Designing an antibody against the host attachment protein of Roseivivax

How does an antibody hold a surface that is greasy in one place and charged in the next? The site here is made of helices and loops in which aromatic and small apolar side chains sit among arginines and glutamates. A binder has to cover the apolar parts without stranding its own charges, and meet each charged residue with something that suits it. The target is the host attachment protein from an unclassified Roseivivax, and the sequence shown may be one domain of it. The binder is an antibody Fv, with a heavy chain (HC) and a light chain (LC).

Target sequence: MPVTFQIIRERGLVYVSCKGHVTMTESQKAFRAYLAHPDFREGQAHLIDTADALSYGEDVGSSAQFELQARLAEAMPKGPEDLVLAYYAPTQIGQKMARAALQAWQGIPFARVLVGETEAQILDMLGFPERRFADLTDLPERADARDTR

Starting binder: VH: EVQLQESGPSLVKPSQTLSLTCSVTGDPEDVFQWSWIRKFPGNKLEYMGYILNERRRKYHPSLKSRISITRDTSKNQYYLQLNSVTTEDTATYYCASDKGDVWGAGTTVTVSS VL: DIVLTQSPATLSVTPGDSVSLSCRASQSVYVFLHWYQQKSHESPRLLIKYAKMRASGIPSRFSGSGSGTDFTLSINSVETEDFGMYFCQQNLRGRYTFGGGTKLEIK

Residues are numbered sequentially along each chain shown. Structures and binding effects alike are computed from models, and nothing here has been tested in the laboratory.

What does the starting binder do at the site? In its modelled pose, HC F32 sits against target Q28, F31, R32 and R71, and HC D98 forms a salt bridge with target R71. HC R56 covers target F40 and pairs with target E42. On the other side, LC F32 lies on target W105 and F110, LC K49 pairs with target E67, and LC Y50 covers target F66, E67 and A70. This is the first parent sequence, and each mutant below is compared with the parent sequence of its moment.

Before I put HC F32N/LC R93I on the order sheet, tell me: does it hurt binding to the target?
Result: Yes, binding is predicted to suffer badly, and the parent sequence stays. HC F32, in CDR-H1, covers target Q28, F31, R32 and R71; LC R93, in CDR-L3, hydrogen-bonds to the backbone of target G79. The mutant has no reliable pose, so its new contacts can't be read. Asparagine is probably too small and polar to replace the phenyl ring, and isoleucine cannot make the arginine's hydrogen bond, but the two changes can't be separated.

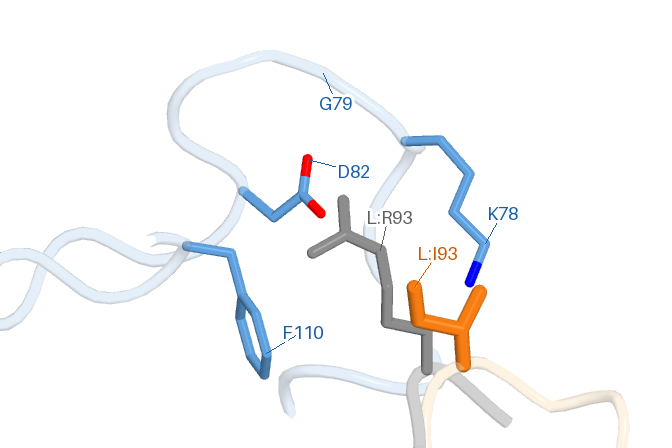
LC R93I laid onto the parent pose, with the old side chain in gray, the new one in orange and target K78, G79, D82 and F110 in blue. The close-ups each come from a single predicted structure, whose polar contacts are dashed; a bond that most other predictions lack is treated as absent in the text.

Is binding lost with LC G94R?
Result: Yes, a large predicted decline, and the change is dropped. LC G94, in CDR-L3, has only a slight contact with target E74. An arginine might look attractive beside a glutamate, yet the model cannot place this mutant dependably. A likely reason is bulk: a long side chain now occupies a spot where glycine had none.

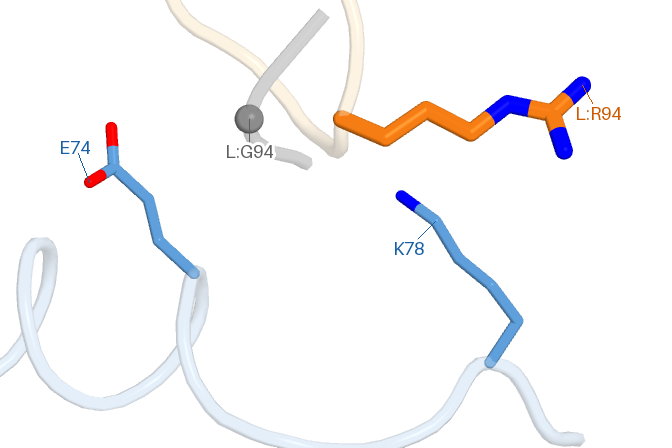
LC G94R laid onto the parent pose, near target E74 and K78.

Could you possibly give me your verdict on HC N53D/LC F32M: a help, a hindrance, or neither for binding the target?
Result: A hindrance, by prediction, so neither change is kept. In the parent sequence, the side chain of HC N53, in CDR-H2, hydrogen-bonds to the backbone of target L35, while LC F32, in CDR-L1, lies on target W105 and F110. Neither new residue has a trustworthy placement. Methionine is apolar but not aromatic, which may matter beside two aromatic residues; the share owed to the aspartate is unknown.

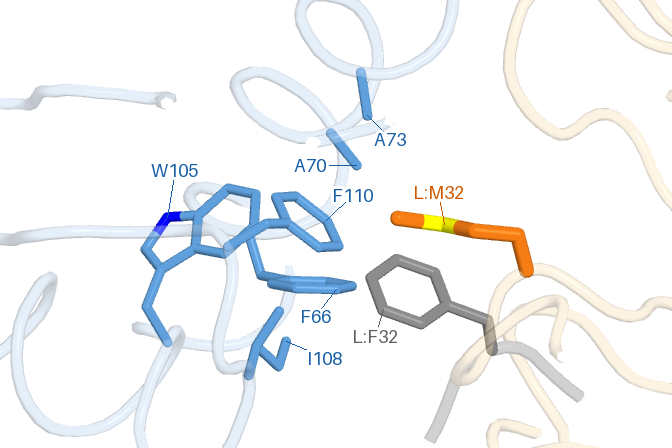
LC F32M with target F66, A70, A73, W105, I108 and F110.

What happens to affinity for the target when HC N53K/HC R56V is introduced into the binder?
Result: Affinity is predicted to hold steady, and the parent sequence is retained. K53 rests on target A36 in place of the asparagine's hydrogen bond to the L35 backbone. V56 gives up both target F40 and the salt bridge with target E42, keeping only a faint touch on target L35. The whole pose shifts: HC R55 reaches target P38 and HC D98 pairs with target R32 instead of lying on R71, while HC F32 leaves target F31. Gains and losses seem to offset each other.

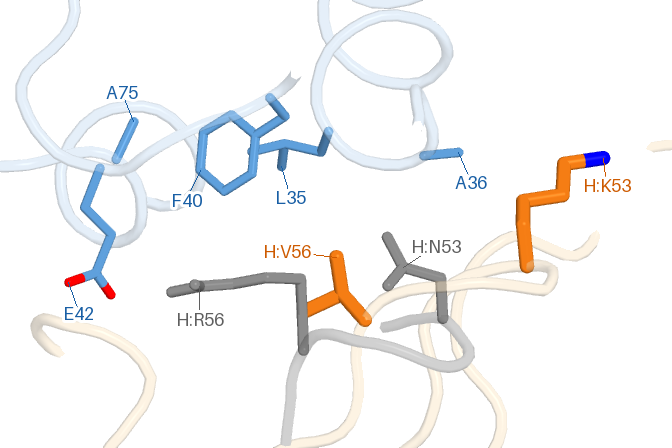
HC N53K and HC R56V with target L35, A36, F40, E42 and A75.

Which direction does binding move with LC F32T/LC K49Y?
Result: Downward, and far, according to the prediction; both changes are discarded. LC F32 covers target W105 and F110, and LC K49, a framework residue, packs on target E67 and forms a salt bridge with it. The mutant gives no pose worth reading. Threonine has no ring and tyrosine has no positive charge, so both original interactions are plausibly lost, though the pair doesn't show which matters more.

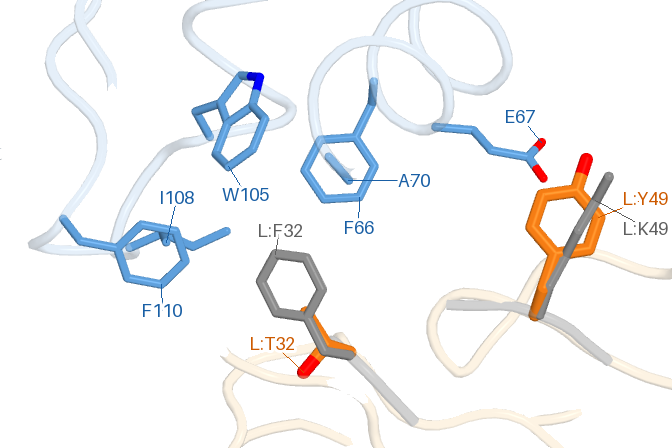
LC F32T and LC K49Y laid onto the parent pose, with target F66, E67, A70, W105, I108 and F110.

Should I worry that HC D30F/HC F32H hurts binding to the target?
Result: Yes, the predicted harm is large, and the parent sequence is unchanged. HC D30 makes only light contact with target Q28 and R32, whereas HC F32 covers Q28, F31, R32 and R71. The model settles on no clear position for either new residue. Histidine is aromatic but more polar than phenylalanine, a possible poor fit for this spot; the new phenylalanine at 30 may also contribute.

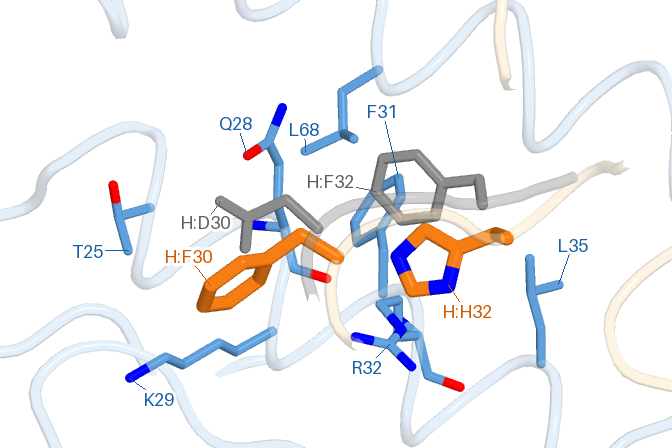
HC D30F and HC F32H laid onto the parent pose, with target T25, Q28, K29, F31, R32, L35 and L68.

Is binding lost with HC P28T/HC R56H?
Result: No, it is predicted to be gained, and both changes are carried forward. HC P28 merely grazes target R32, and T28 has no steady contact. H56 stays on target F40 but gives up the salt bridge with target E42. Elsewhere, HC L52 now packs on target L35 and HC R55 on target P38. An aromatic side chain at 56 can cover F40 without needing the charge pair, which may be part of the gain, but the mutant doesn't isolate it.

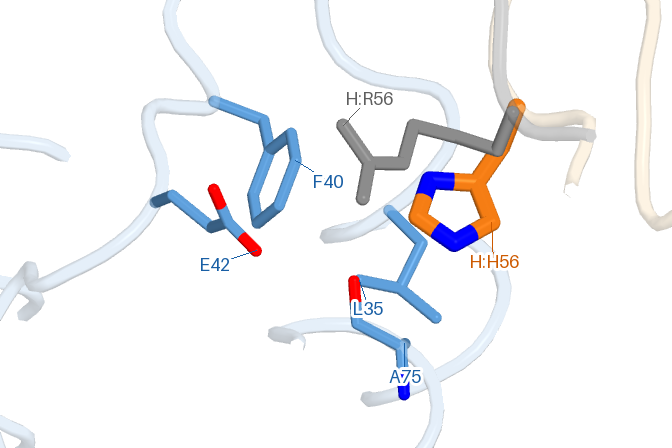
HC R56H with target L35, F40, E42 and A75.

Could I have your verdict on HC R55G/HC K58Y: a help, a hindrance, or neither?
Result: A hindrance, and a large one by prediction; the parent sequence, now with T28 and H56, remains. The side chain of HC R55, in CDR-H2, hydrogen-bonds to the backbone of target A36 and packs on target P38. HC K58 only brushes target P77. No firm pose emerges for the mutant. Glycine has no side chain with which to make the contacts of R55, the likelier loss, though K58Y isn't cleared.

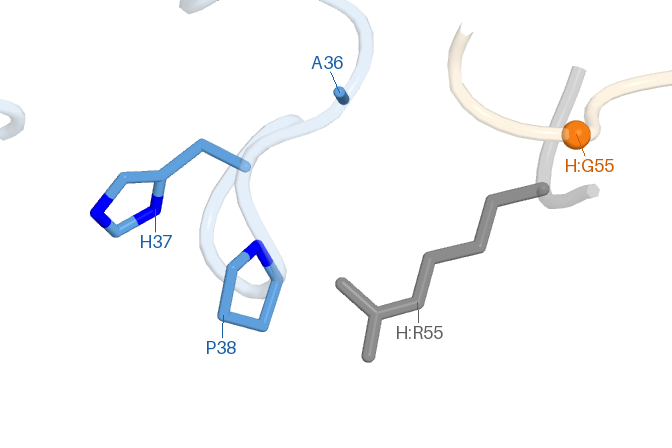
HC R55G laid onto the parent pose, with target A36, H37 and P38.

What happens to affinity when HC F32Y/HC H56Y is introduced?
Result: Affinity is predicted to fall, and neither change is kept. HC F32 sits on target F31, L35 and R71, while Y32 is left with R32 alone. Y56 keeps target F40 and adds E42, and LC F32 gains target A70. The added hydroxyl makes position 32 more polar, which may disfavor its apolar contacts. The contacts at 56 look no poorer, but the mutant doesn't test that position by itself.

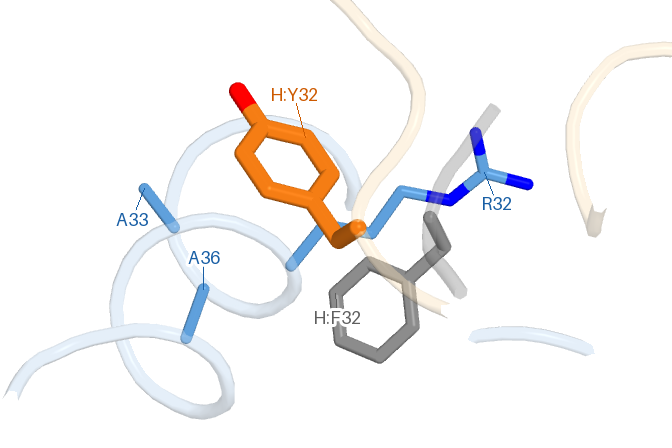
HC F32Y with the parent binder laid onto the mutant's pose, near target R32, A33 and A36.

Which direction does binding move with HC N53I/LC V31K?
Result: Upward, the model predicts, and both changes join the parent sequence. HC N53 now packs only on target A36; I53 covers R32, L35 and A36. LC K31 stays on target F66, as valine did, and its side chain adds a hydrogen bond to the backbone of target A104. HC F32 gains R32, LC Y96 gains E74, and HC L52 moves from L35 to A75. More apolar cover at 53 and a new polar contact at 31 both fit the gain, whose division between them is unknown.

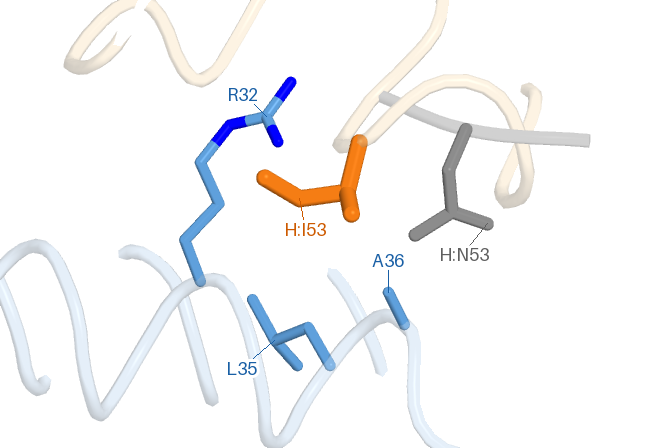
HC N53I with target R32, L35 and A36.

Before HC Y50F/LC Y50M goes on the order sheet, does it hurt binding to the target?
Result: Yes, a severe loss is predicted, and the parent sequence stands. HC Y50 has a marginal contact with target E74, and F50 has no steady one. LC Y50 covers target F66 and E67; M50 keeps only F66. HC H56 also loses its hydrogen bond to the backbone of L35, and HC L52 leaves A75. New contacts appear, including hydrogen bonds from LC K31 to Q69 and LC K49 to S63, but don't rescue the prediction. Losing two tyrosine hydroxyls may be costly here, although the contacts don't fully explain so large a drop.

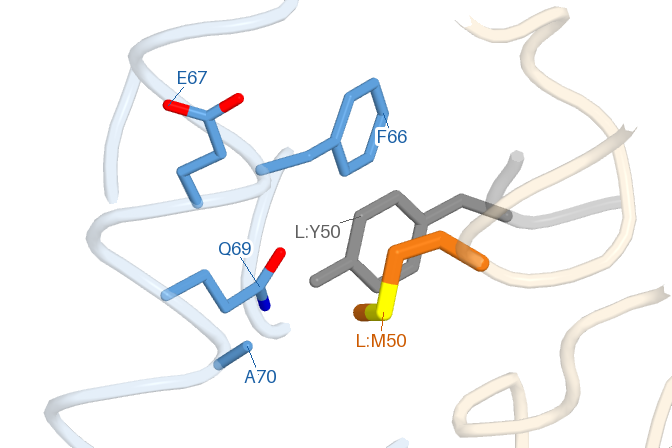
LC Y50M with target F66, E67, Q69 and A70.

Is binding lost with LC Y96R?
Result: No, it is predicted to be preserved, at about the same level, so the change isn't carried forward. LC Y96, in CDR-L3, packs on target E74 and hydrogen-bonds to it. R96 forms a salt bridge with the same glutamate, and LC M53 gains target E67. One favorable way of meeting a negative charge seems to replace another.

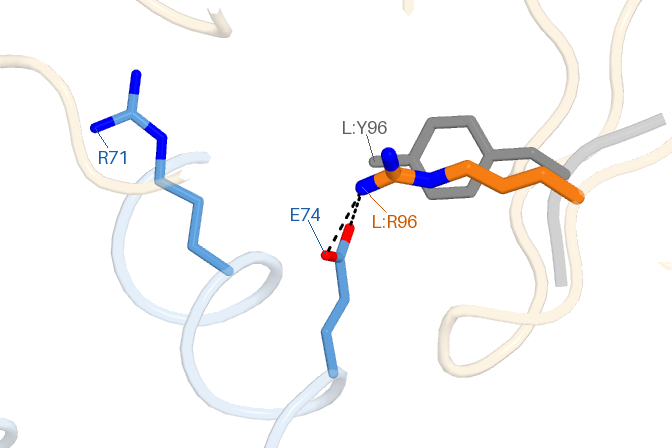
LC Y96R with target R71 and E74.

What is your verdict on LC R93Q: a help, a hindrance, or neither for binding the target?
Result: A hindrance, by prediction, and arginine stays. LC R93 packs on target F110 here, while Q93 hardly reaches target K78. HC Y50 gains a hydrogen bond to target E74, but HC F32 leaves F31, HC L52 leaves A75, and LC K31 exchanges the A104 backbone for Q69. The shorter, uncharged glutamine probably can't cover what arginine does.

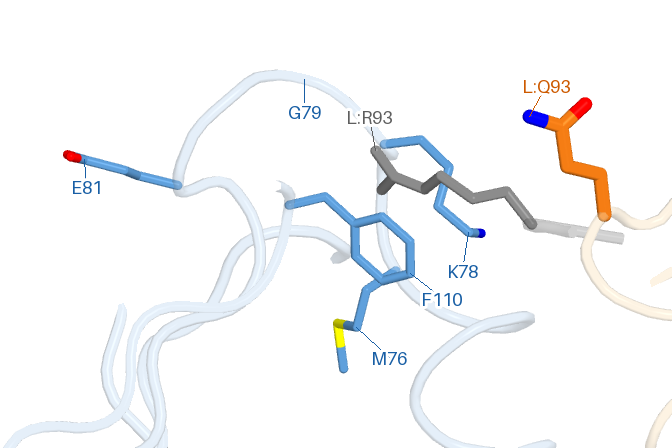
LC R93Q with target M76, K78, G79, E81 and F110.

What happens to affinity for the target when LC N91R is introduced into the binder?
Result: Affinity is predicted to rise, and R91 is carried forward. LC N91, in CDR-L3, only skims target E74; R91 packs on it. HC Y50 gains packing on target A75 and a hydrogen bond to its backbone, and HC L52 reaches M76. In exchange, LC F32 leaves F66 and LC Y96 loses its hydrogen bond to E74. A positive charge beside a glutamate is a plausible reason for the gain.

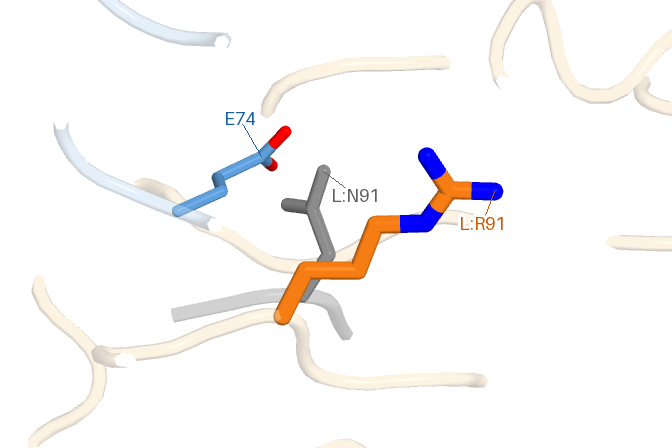
LC N91R with target E74.

Which way does binding go with HC Y50F/LC K31M?
Result: Downward, by prediction, and both changes are set aside. F50 still packs on target A75 but lacks the hydrogen bond to its backbone. M31 still covers target F66 and I108 but loses the hydrogen bond to the A104 backbone. HC K58 gains a salt bridge with E42, while HC R55 loses its bond to the H37 backbone. Apolar cover survives at both positions, so the missing polar groups are the likelier cause, without a way to apportion it.

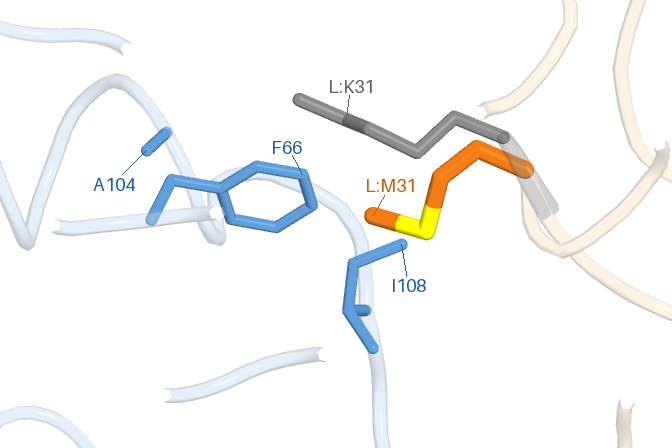
LC K31M with target F66, A104 and I108.

Which design comes out best? It is the parent sequence carrying HC P28T, HC N53I, HC R56H, LC V31K and LC N91R, predicted to bind far better than the starting binder.

Final binder: VH: EVQLQESGPSLVKPSQTLSLTCSVTGDTEDVFQWSWIRKFPGNKLEYMGYILIERHRKYHPSLKSRISITRDTSKNQYYLQLNSVTTEDTATYYCASDKGDVWGAGTTVTVSS VL: DIVLTQSPATLSVTPGDSVSLSCRASQSVYKFLHWYQQKSHESPRLLIKYAKMRASGIPSRFSGSGSGTDFTLSINSVETEDFGMYFCQQRLRGRYTFGGGTKLEIK

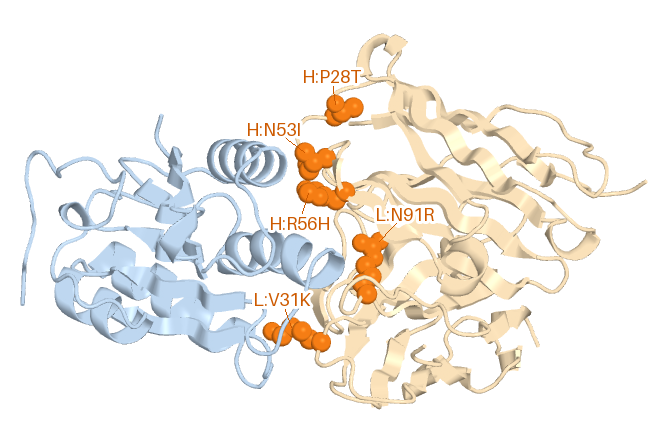
The whole final complex, with the target in pale blue, the binder in pale orange and the side chains that differ from the start as orange spheres.

So what does this target want from a binder? The predictions favor phenylalanine at HC 32, against target F31, R32, L35 and R71: asparagine, histidine and tyrosine all do worse, though each arrives with a second change. LC F32 likewise appears to need its aromatic ring near target W105 and F110, with the same caution. At HC 53, isoleucine suits the patch formed by target R32, L35 and A36, while at HC 56 histidine covers target F40 without a charge pair.

Polar and charged side chains earn their place where they have a partner. The predictions favor lysine at LC 31 for the A104 backbone, lysine at LC 49 for target E67, arginine at HC 55 for the loop backbone, and tyrosine at both HC 50 and LC 50; the evidence for all of these comes from paired changes. Two cases are cleaner: arginine helps at LC 91 beside target E74, and replacing LC R93 with glutamine alone hurts. At LC 96, tyrosine and arginine serve about equally.

What should a designer avoid? Trimming the central aromatic residues, removing a hydroxyl or positive charge that has a partner, and putting bulk at LC G94, where even an arginine close to a glutamate is predicted to cost a great deal.